The target is the ribosome-associated translation inhibitor RaiA from a bacterium of the FCB group; the sequence shown may be one domain of it. The binding site spans two helices and an adjoining strand and loops, and the binder is a nanobody of 117 residues.

Target sequence: MKISITARHFSISEETRAYVDNEIKKILKIFDRIISANIILEKIKDYEYETEIIVQAPIKTLTIHEKDEDLIKSVDLAVGKMIRQLKKYKGQFKTKHEKFNDDQ

Starting nanobody: QVQLAESGGGLVQPGGSLRLSCSASGGTSDVRYMGWYRQAPGKQRELVASIRFIGGSGTNYADSVKGRFTISRDNVEKRVYLEMNNLKPEDTAVYYCNAIAYYERYWGQGTQVTVSS

Residues are numbered sequentially along each chain, not by an antibody convention. All structures and binding effects described here are computed, and none is measured.

On the target, one helix presents Tyr19, Glu23 and Lys26, and the other runs from Ile72 to Arg84, mixing charged and hydrophobic side chains. The starting nanobody meets them mainly through its CDR loops, while its framework reaches the target's Tyr47, Glu69 and Asp70. Each variant is built on, and compared with, the best design so far.

## Variant 1: R105K

The R105K variant's affinity is estimated to be close to that of the starting design. In CDR3, lysine reproduces arginine's salt bridge to the target's Asp68 and its contact with Leu77. Either long, positive side chain seems to serve, and Arg105 is retained.

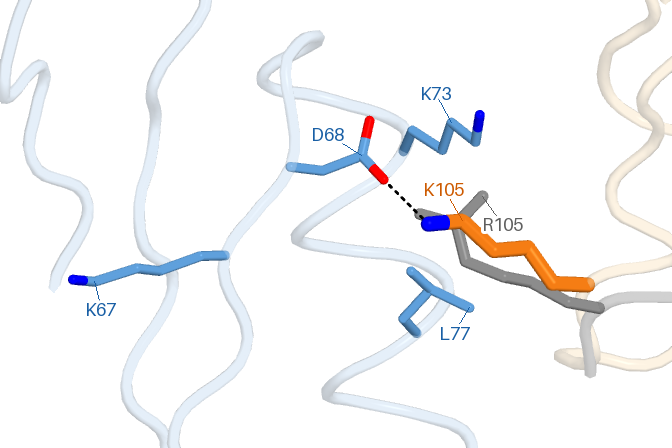
R105K is shown with the target's Asp68, Lys73 and Leu77, with the old side chain gray, the new one orange and target residues blue. The close-ups each come from a single predicted structure, whose polar contacts are dashed; some don't hold up in repeat predictions, and the text doesn't count them.

## Variant 2: R52P/Y103I

For this binder, R52P/Y103I is predicted to be roughly binding-neutral. Proline in CDR2 gives up arginine's bonds to the target's Tyr19 and Asp76. In CDR3, Tyr103 hydrogen-bonds to the target's Glu23 and lies against Asp76, Val79, Gly80 and Ile83, whereas isoleucine meets Gly80, Lys81 and Arg84. The nanobody shifts, and new contacts, including its Ser57 against the target's Ile72, may offset the losses. Neither edit is kept.

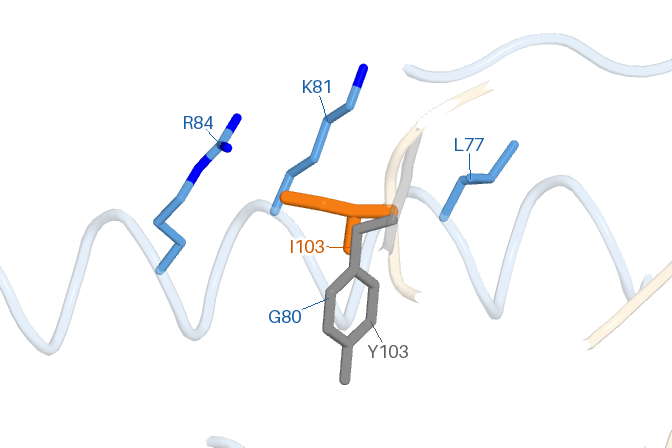
Y103I is shown with the target's Gly80, Lys81 and Arg84, the old binder laid onto the new pose.

## Variant 3: Y103F

When Y103F is introduced, predicted binding declines sharply. The edit removes only the hydroxyl, and with it the means of bonding to the target's Glu23, yet the nanobody can no longer be placed reliably. That bond may help hold the original pose, although the shifted pose of variant 2 does without it. Tyr103 stays.

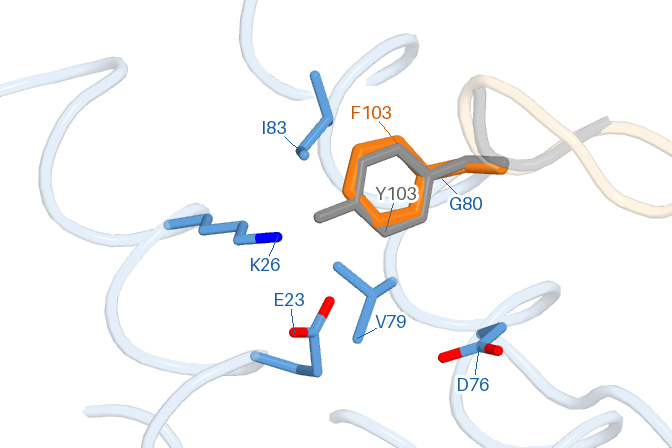
Y103F is shown with the target's Glu23, Asp76, Val79 and Ile83.

## Variant 4: Y33F/R52W

The computed verdict on Y33F/R52W is that it strongly destabilizes binding. Phenylalanine in CDR1 cannot make tyrosine's hydrogen bond to the target's Asp70, and tryptophan in CDR2 cannot form arginine's salt bridge to Asp76. No dependable bound arrangement emerges, so the cause is unresolved and both edits are dropped.

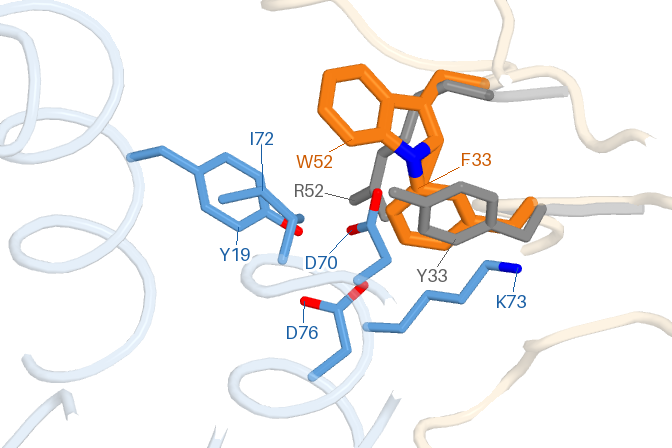
Y33F/R52W is shown with the target's Tyr19, Asp70, Lys73 and Asp76.

## Variant 5: F53W

The F53W variant's affinity is estimated to be lower than that of the starting design. Neither aromatic side chain at this CDR2 position touches the target consistently, so the contacts do not explain the decline. The starting design remains the best so far.

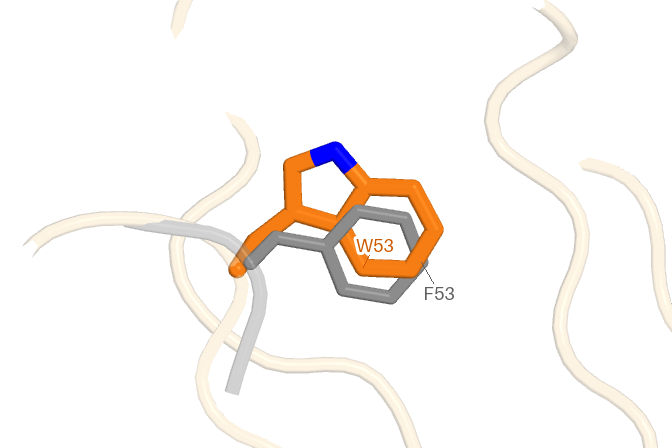
F53W is shown, with no target residue near enough to draw.

## Variant 6: Y33H/G55L

For this binder, Y33H/G55L is predicted to help binding. His33 keeps tyrosine's contact with the target's Lys73, adds Ile72, and hydrogen-bonds to Asp76 instead of Asp70. In CDR2, Gly55 only grazes the target's Tyr19, whereas leucine rests against Glu15, Tyr19 and Ile72, plausibly burying nonpolar surface. The binder's Arg52 now pairs with the target's Asp70. Both edits are carried forward, their separate contributions unresolved by this comparison.

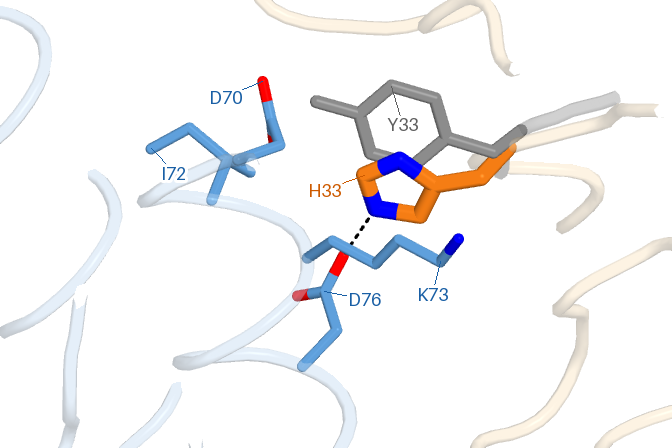
Y33H is shown with the target's Asp70, Ile72, Lys73 and Asp76.

## Variant 7: Y103D

When Y103D is introduced into the best design so far, modelled binding declines steeply. Aspartate gains a salt bridge to the target's Arg84 and touches Gly80 and Lys81, but abandons Glu23, Val79 and Ile83. The binder's Ile100 and Arg105 also lose the target's Leu77. A charge pair appears a poor substitute for the ring's broad contact, and Tyr103 stays.

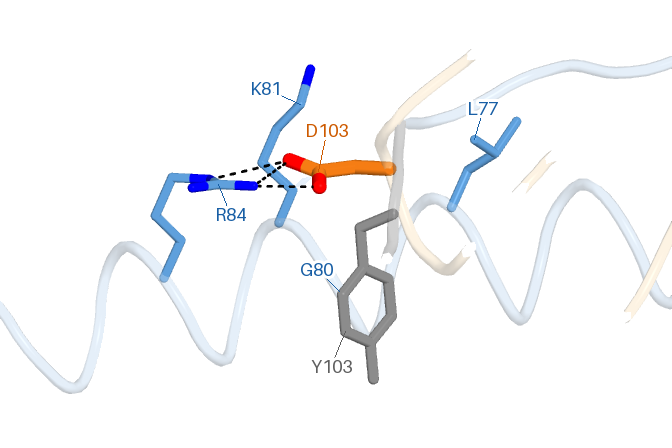
Y103D is shown with the target's Gly80, Lys81 and Arg84, the old binder laid onto the new pose.

## Variant 8: R52N

The predicted effect of R52N on binding is about neutral. The shorter asparagine loses arginine's salt bridge to the target's Asp70 and its contact with Ile72, while the framework's Asn60 and Asp63 settle against the target's Tyr47. That salt bridge seems dispensable, but the edit offers no advantage and is not kept.

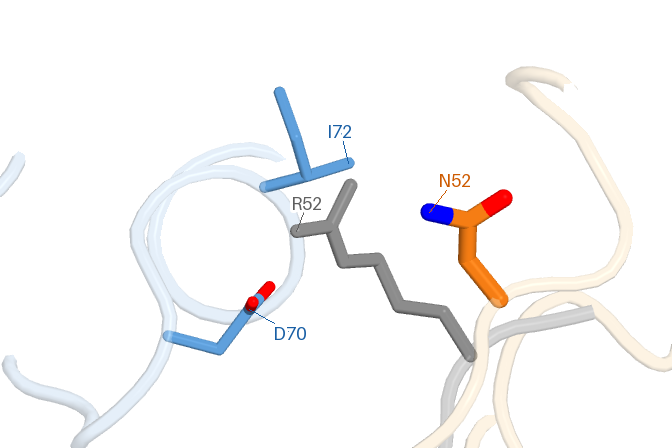
R52N is shown with the target's Asp70 and Ile72.

## Variant 9: I54P/R105L

The I54P/R105L variant's affinity is estimated to be far below that of the best design so far. Before the edits, Ile54 in CDR2 contacts the target's Tyr19 and Ile72, and Arg105 touches Leu77 while lying near the like-charged Lys73. Afterwards, the nanobody's placement is uncertain. Proline may distort CDR2, or CDR3 may need its charge; both edits are discarded.

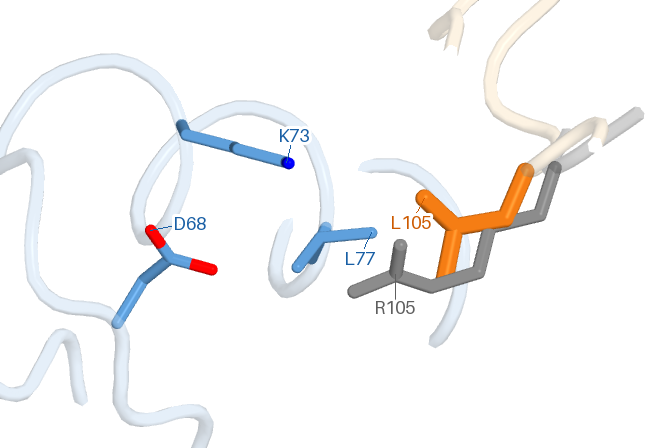
R105L is shown with the target's Asp68, Lys73 and Leu77.

## Variant 10: R32S

For this binder, R32S is predicted to hinder binding severely. Arg32 in CDR1 links both target helices, forming salt bridges to Glu23 and Asp76 and a hydrogen bond to Tyr19. Serine keeps only a hydrogen bond to Asp76, and the binder's His33 switches from that residue to Asp70. Arginine's reach and charge apparently outweigh any repulsion from the target's nearby Lys26, and it is retained.

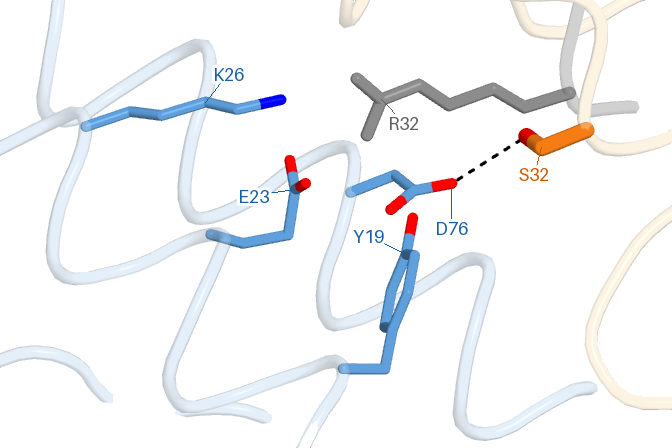
R32S is shown with the target's Tyr19, Glu23, Lys26 and Asp76.

## Variant 11: R32S/S50W

When R32S/S50W is introduced, predicted binding declines markedly. Ser50 in CDR2 only brushes the target's Glu69 and Lys73, whereas tryptophan lies against Asp70 and Lys73. Ser32 again lacks both salt bridges, and the added aromatic surface does not appear to compensate. Neither edit is kept.

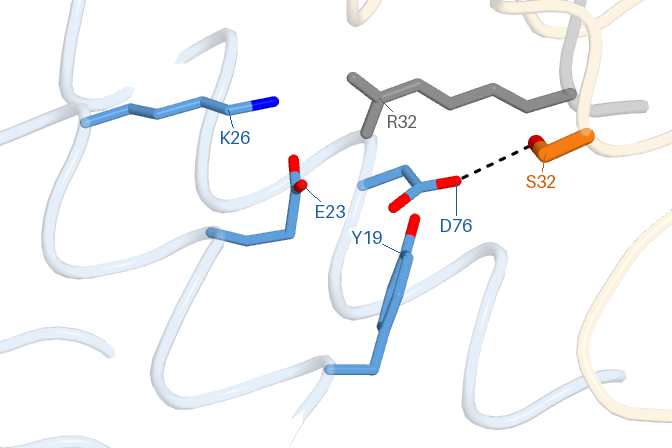
R32S is shown with the target's Tyr19, Glu23, Lys26 and Asp76.

## Variant 12: F53W

The computed verdict on F53W, now in the Y33H/G55L background, is that it stabilizes binding. Position 53 still makes no lasting target contact. The binder's Asp63 gains contact with the target's Tyr47, while Arg52 releases Asp70 and Ile72, which does not clearly explain the gain. The contrast with variant 5 suggests an indirect effect that depends on neighbouring residues. Trp53 is carried forward.

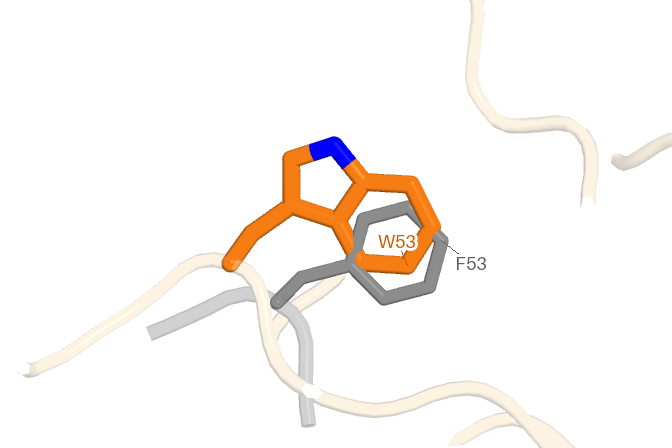
F53W is shown, with no target residue near enough to draw.

## Variant 13: L55G

The L55G variant's affinity is estimated to be lower than that of the best design so far. Glycine only skims the target's Glu15, Tyr19 and Ile72, which leucine covers, and renewed contacts from the binder's Arg52 do not make up the difference. This reversion isolates a benefit of Leu55, probably from hydrophobic packing, and leucine stays.

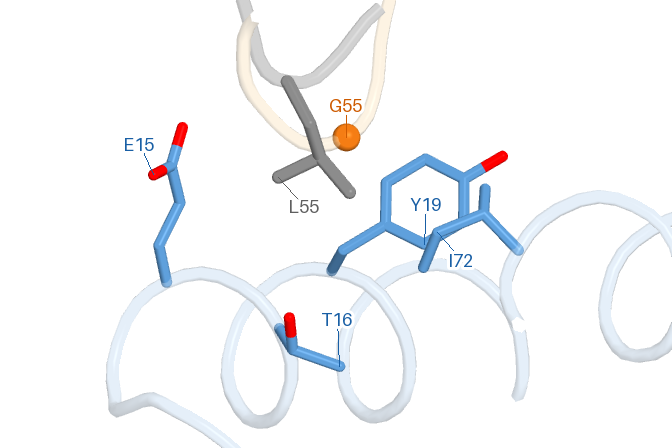
L55G is shown with the target's Glu15, Tyr19 and Ile72.

## Variant 14: L55Y/Y103W

For this binder, L55Y/Y103W is predicted to hinder binding greatly. Tyr55 keeps the target's Glu15 and Tyr19 but loses Ile72. Trp103 preserves tyrosine's contacts, including the bond to the target's Glu23, and adds Lys26, while the framework's Lys66 loses its bond to the target's Tyr47. The larger rings may fit less well, but neither can be singled out, and both are dropped.

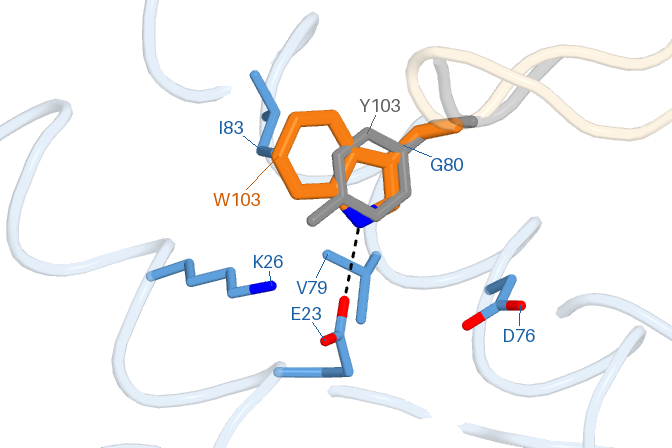
Y103W is shown with the target's Glu23, Lys26, Asp76 and Ile83.

## Variant 15: I54V/Y102N

When I54V/Y102N is introduced, modelled binding improves. Valine preserves isoleucine's contact with the target's Tyr19, and CDR3 position 102 has no persistent target contact before or after. Elsewhere, the binder's Leu55 reaches the target's Thr16, its Tyr37 meets Glu69 more closely, and its Tyr61 backbone bonds to Tyr47. The smaller side chains may let the nanobody seat more snugly. Both edits are carried forward, with no way to divide the credit.

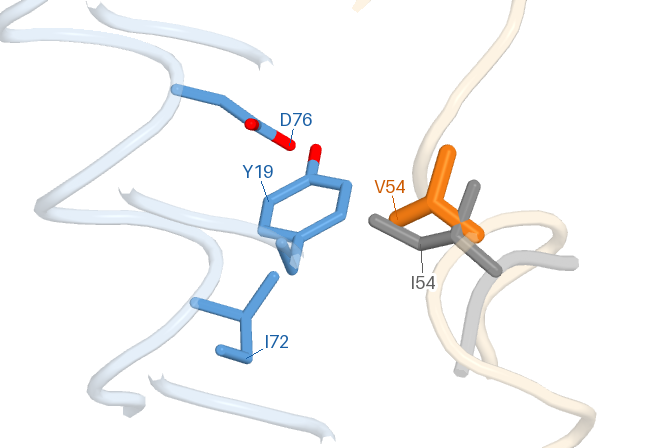
I54V is shown with the target's Tyr19, Ile72 and Asp76.

## Variant 16: H33T/R105Q

The predicted effect of H33T/R105Q is a large destabilization of binding. Thr33 keeps the target's Lys73 but loses Ile72 and the hydrogen bond to Asp76. Gln105 still touches the target's Leu77 but, being neutral, forfeits the salt bridge to Asp68. Either loss could be responsible, and neither edit is kept.

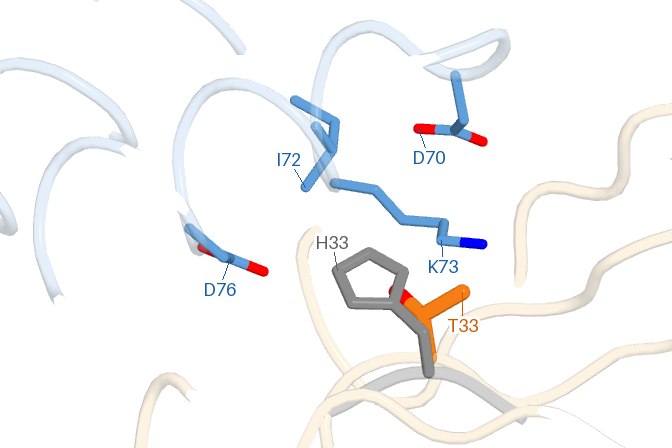
H33T is shown with the target's Ile72, Lys73 and Asp76.

## Variant 17: R52K/V54Y

The R52K/V54Y variant's affinity is estimated to be much lower than that of the best design so far. Where Arg52 hardly reaches the target's Ile72, lysine contacts it and pairs with Asp70. Tyr54 adds hydrogen bonds to the target's Tyr19 and Asp76. However, the binder's Leu55 loses the target's Thr16, and its Tyr61 loses Tyr47. The new contacts may come at the expense of overall fit, and both edits are discarded.

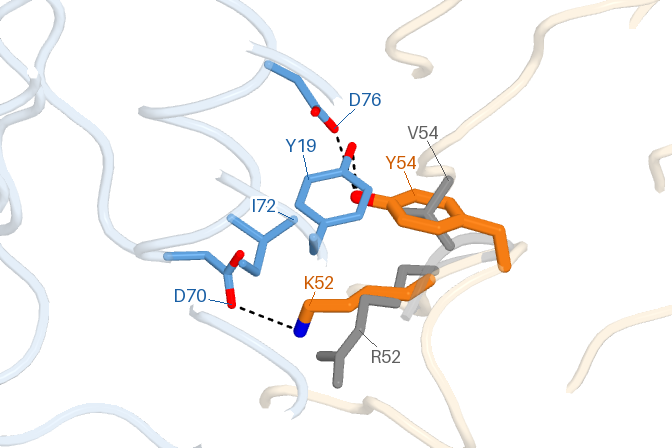
R52K/V54Y is shown with the target's Tyr19, Asp70, Ile72 and Asp76.

## Variant 18: H33M/R52M

For this binder, H33M/R52M is predicted to hinder binding substantially. Met33 lies against the target's Asp70, Ile72 and Lys73 but lacks histidine's bond to Asp76, and Met52 contacts Ile72 more fully than arginine does. Added nonpolar contact may not repay the lost polar bond, though the edits are not separated. Neither is kept.

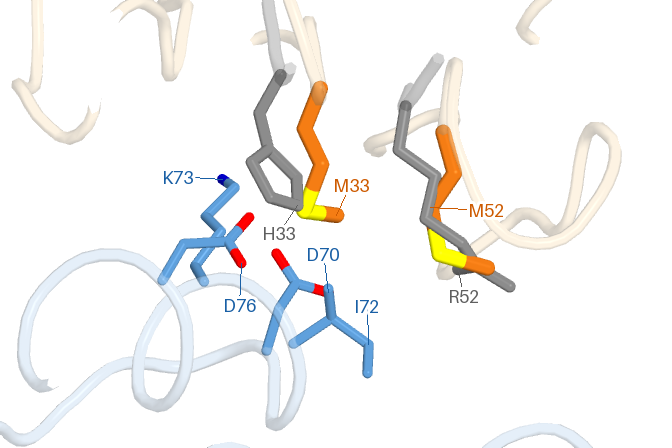
H33M/R52M is shown with the target's Asp70, Ile72, Lys73 and Asp76.

## Variant 19: H33T/L55S

When H33T/L55S is introduced, computed binding declines sharply. Thr33 again keeps only the target's Lys73, and the small, polar Ser55 leaves the patch formed by Glu15, Thr16, Tyr19 and Ile72. The framework also loses hydrogen bonds to the target's Glu69 and Tyr47. The result is consistent with variant 13, though either edit may contribute, and both are dropped.

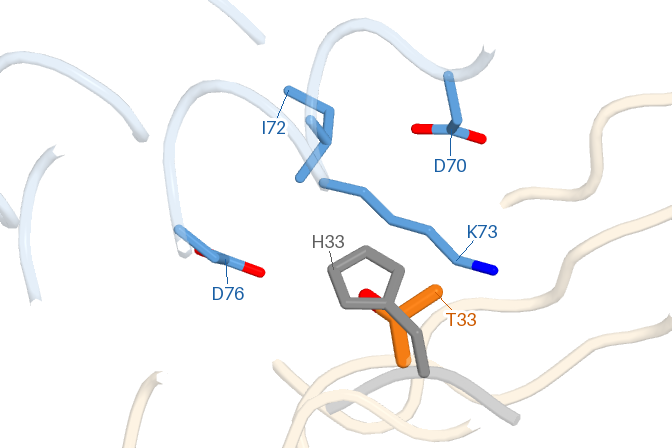
H33T is shown with the target's Ile72, Lys73 and Asp76.

## The final design and what the predictions favor

The best design overall is variant 15, which carries Y33H/F53W/I54V/G55L/Y102N. It is predicted to bind far better than the starting nanobody, and its interface is modelled with confidence.

Final nanobody: QVQLAESGGGLVQPGGSLRLSCSASGGTSDVRHMGWYRQAPGKQRELVASIRWVLGSGTNYADSVKGRFTISRDNVEKRVYLEMNNLKPEDTAVYYCNAIANYERYWGQGTQVTVSS

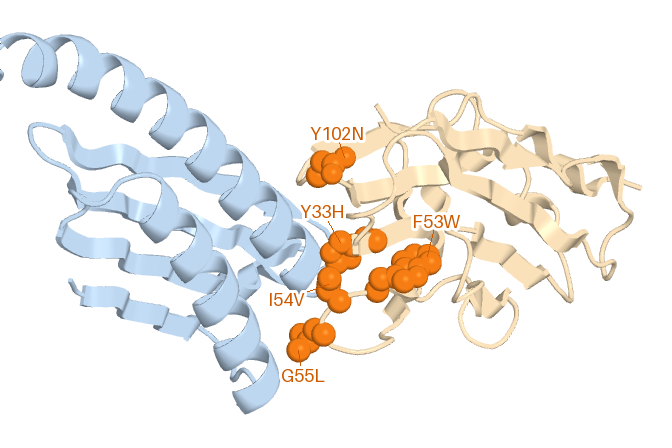
The whole final complex is shown with the target pale blue, the binder pale orange and side chains that differ from the start as orange spheres.

The predictions favor three anchors, each supported by single edits. Binder position 32 wants arginine, spanning the target's Glu23 and Asp76. Position 103 wants tyrosine, bonding to the target's Glu23 while covering Val79, Gly80 and Ile83. Position 55 wants a hydrophobic side chain such as leucine over the target's Tyr19 and Ile72.

Evidence from paired edits also favors histidine at binder position 33, bonding to the target's Asp76, and a compact nonpolar residue at 54, against Tyr19. Arginine or lysine suits position 105, near the target's Asp68 and Leu77. Position 52 is comparatively permissive, and tryptophan at 53 is favored only in the edited background.

The predictions argue against shortening the anchors, removing the Tyr103 hydroxyl, and adding bulk or local bonds at the cost of the framework's contacts with the target's Tyr47 and Glu69.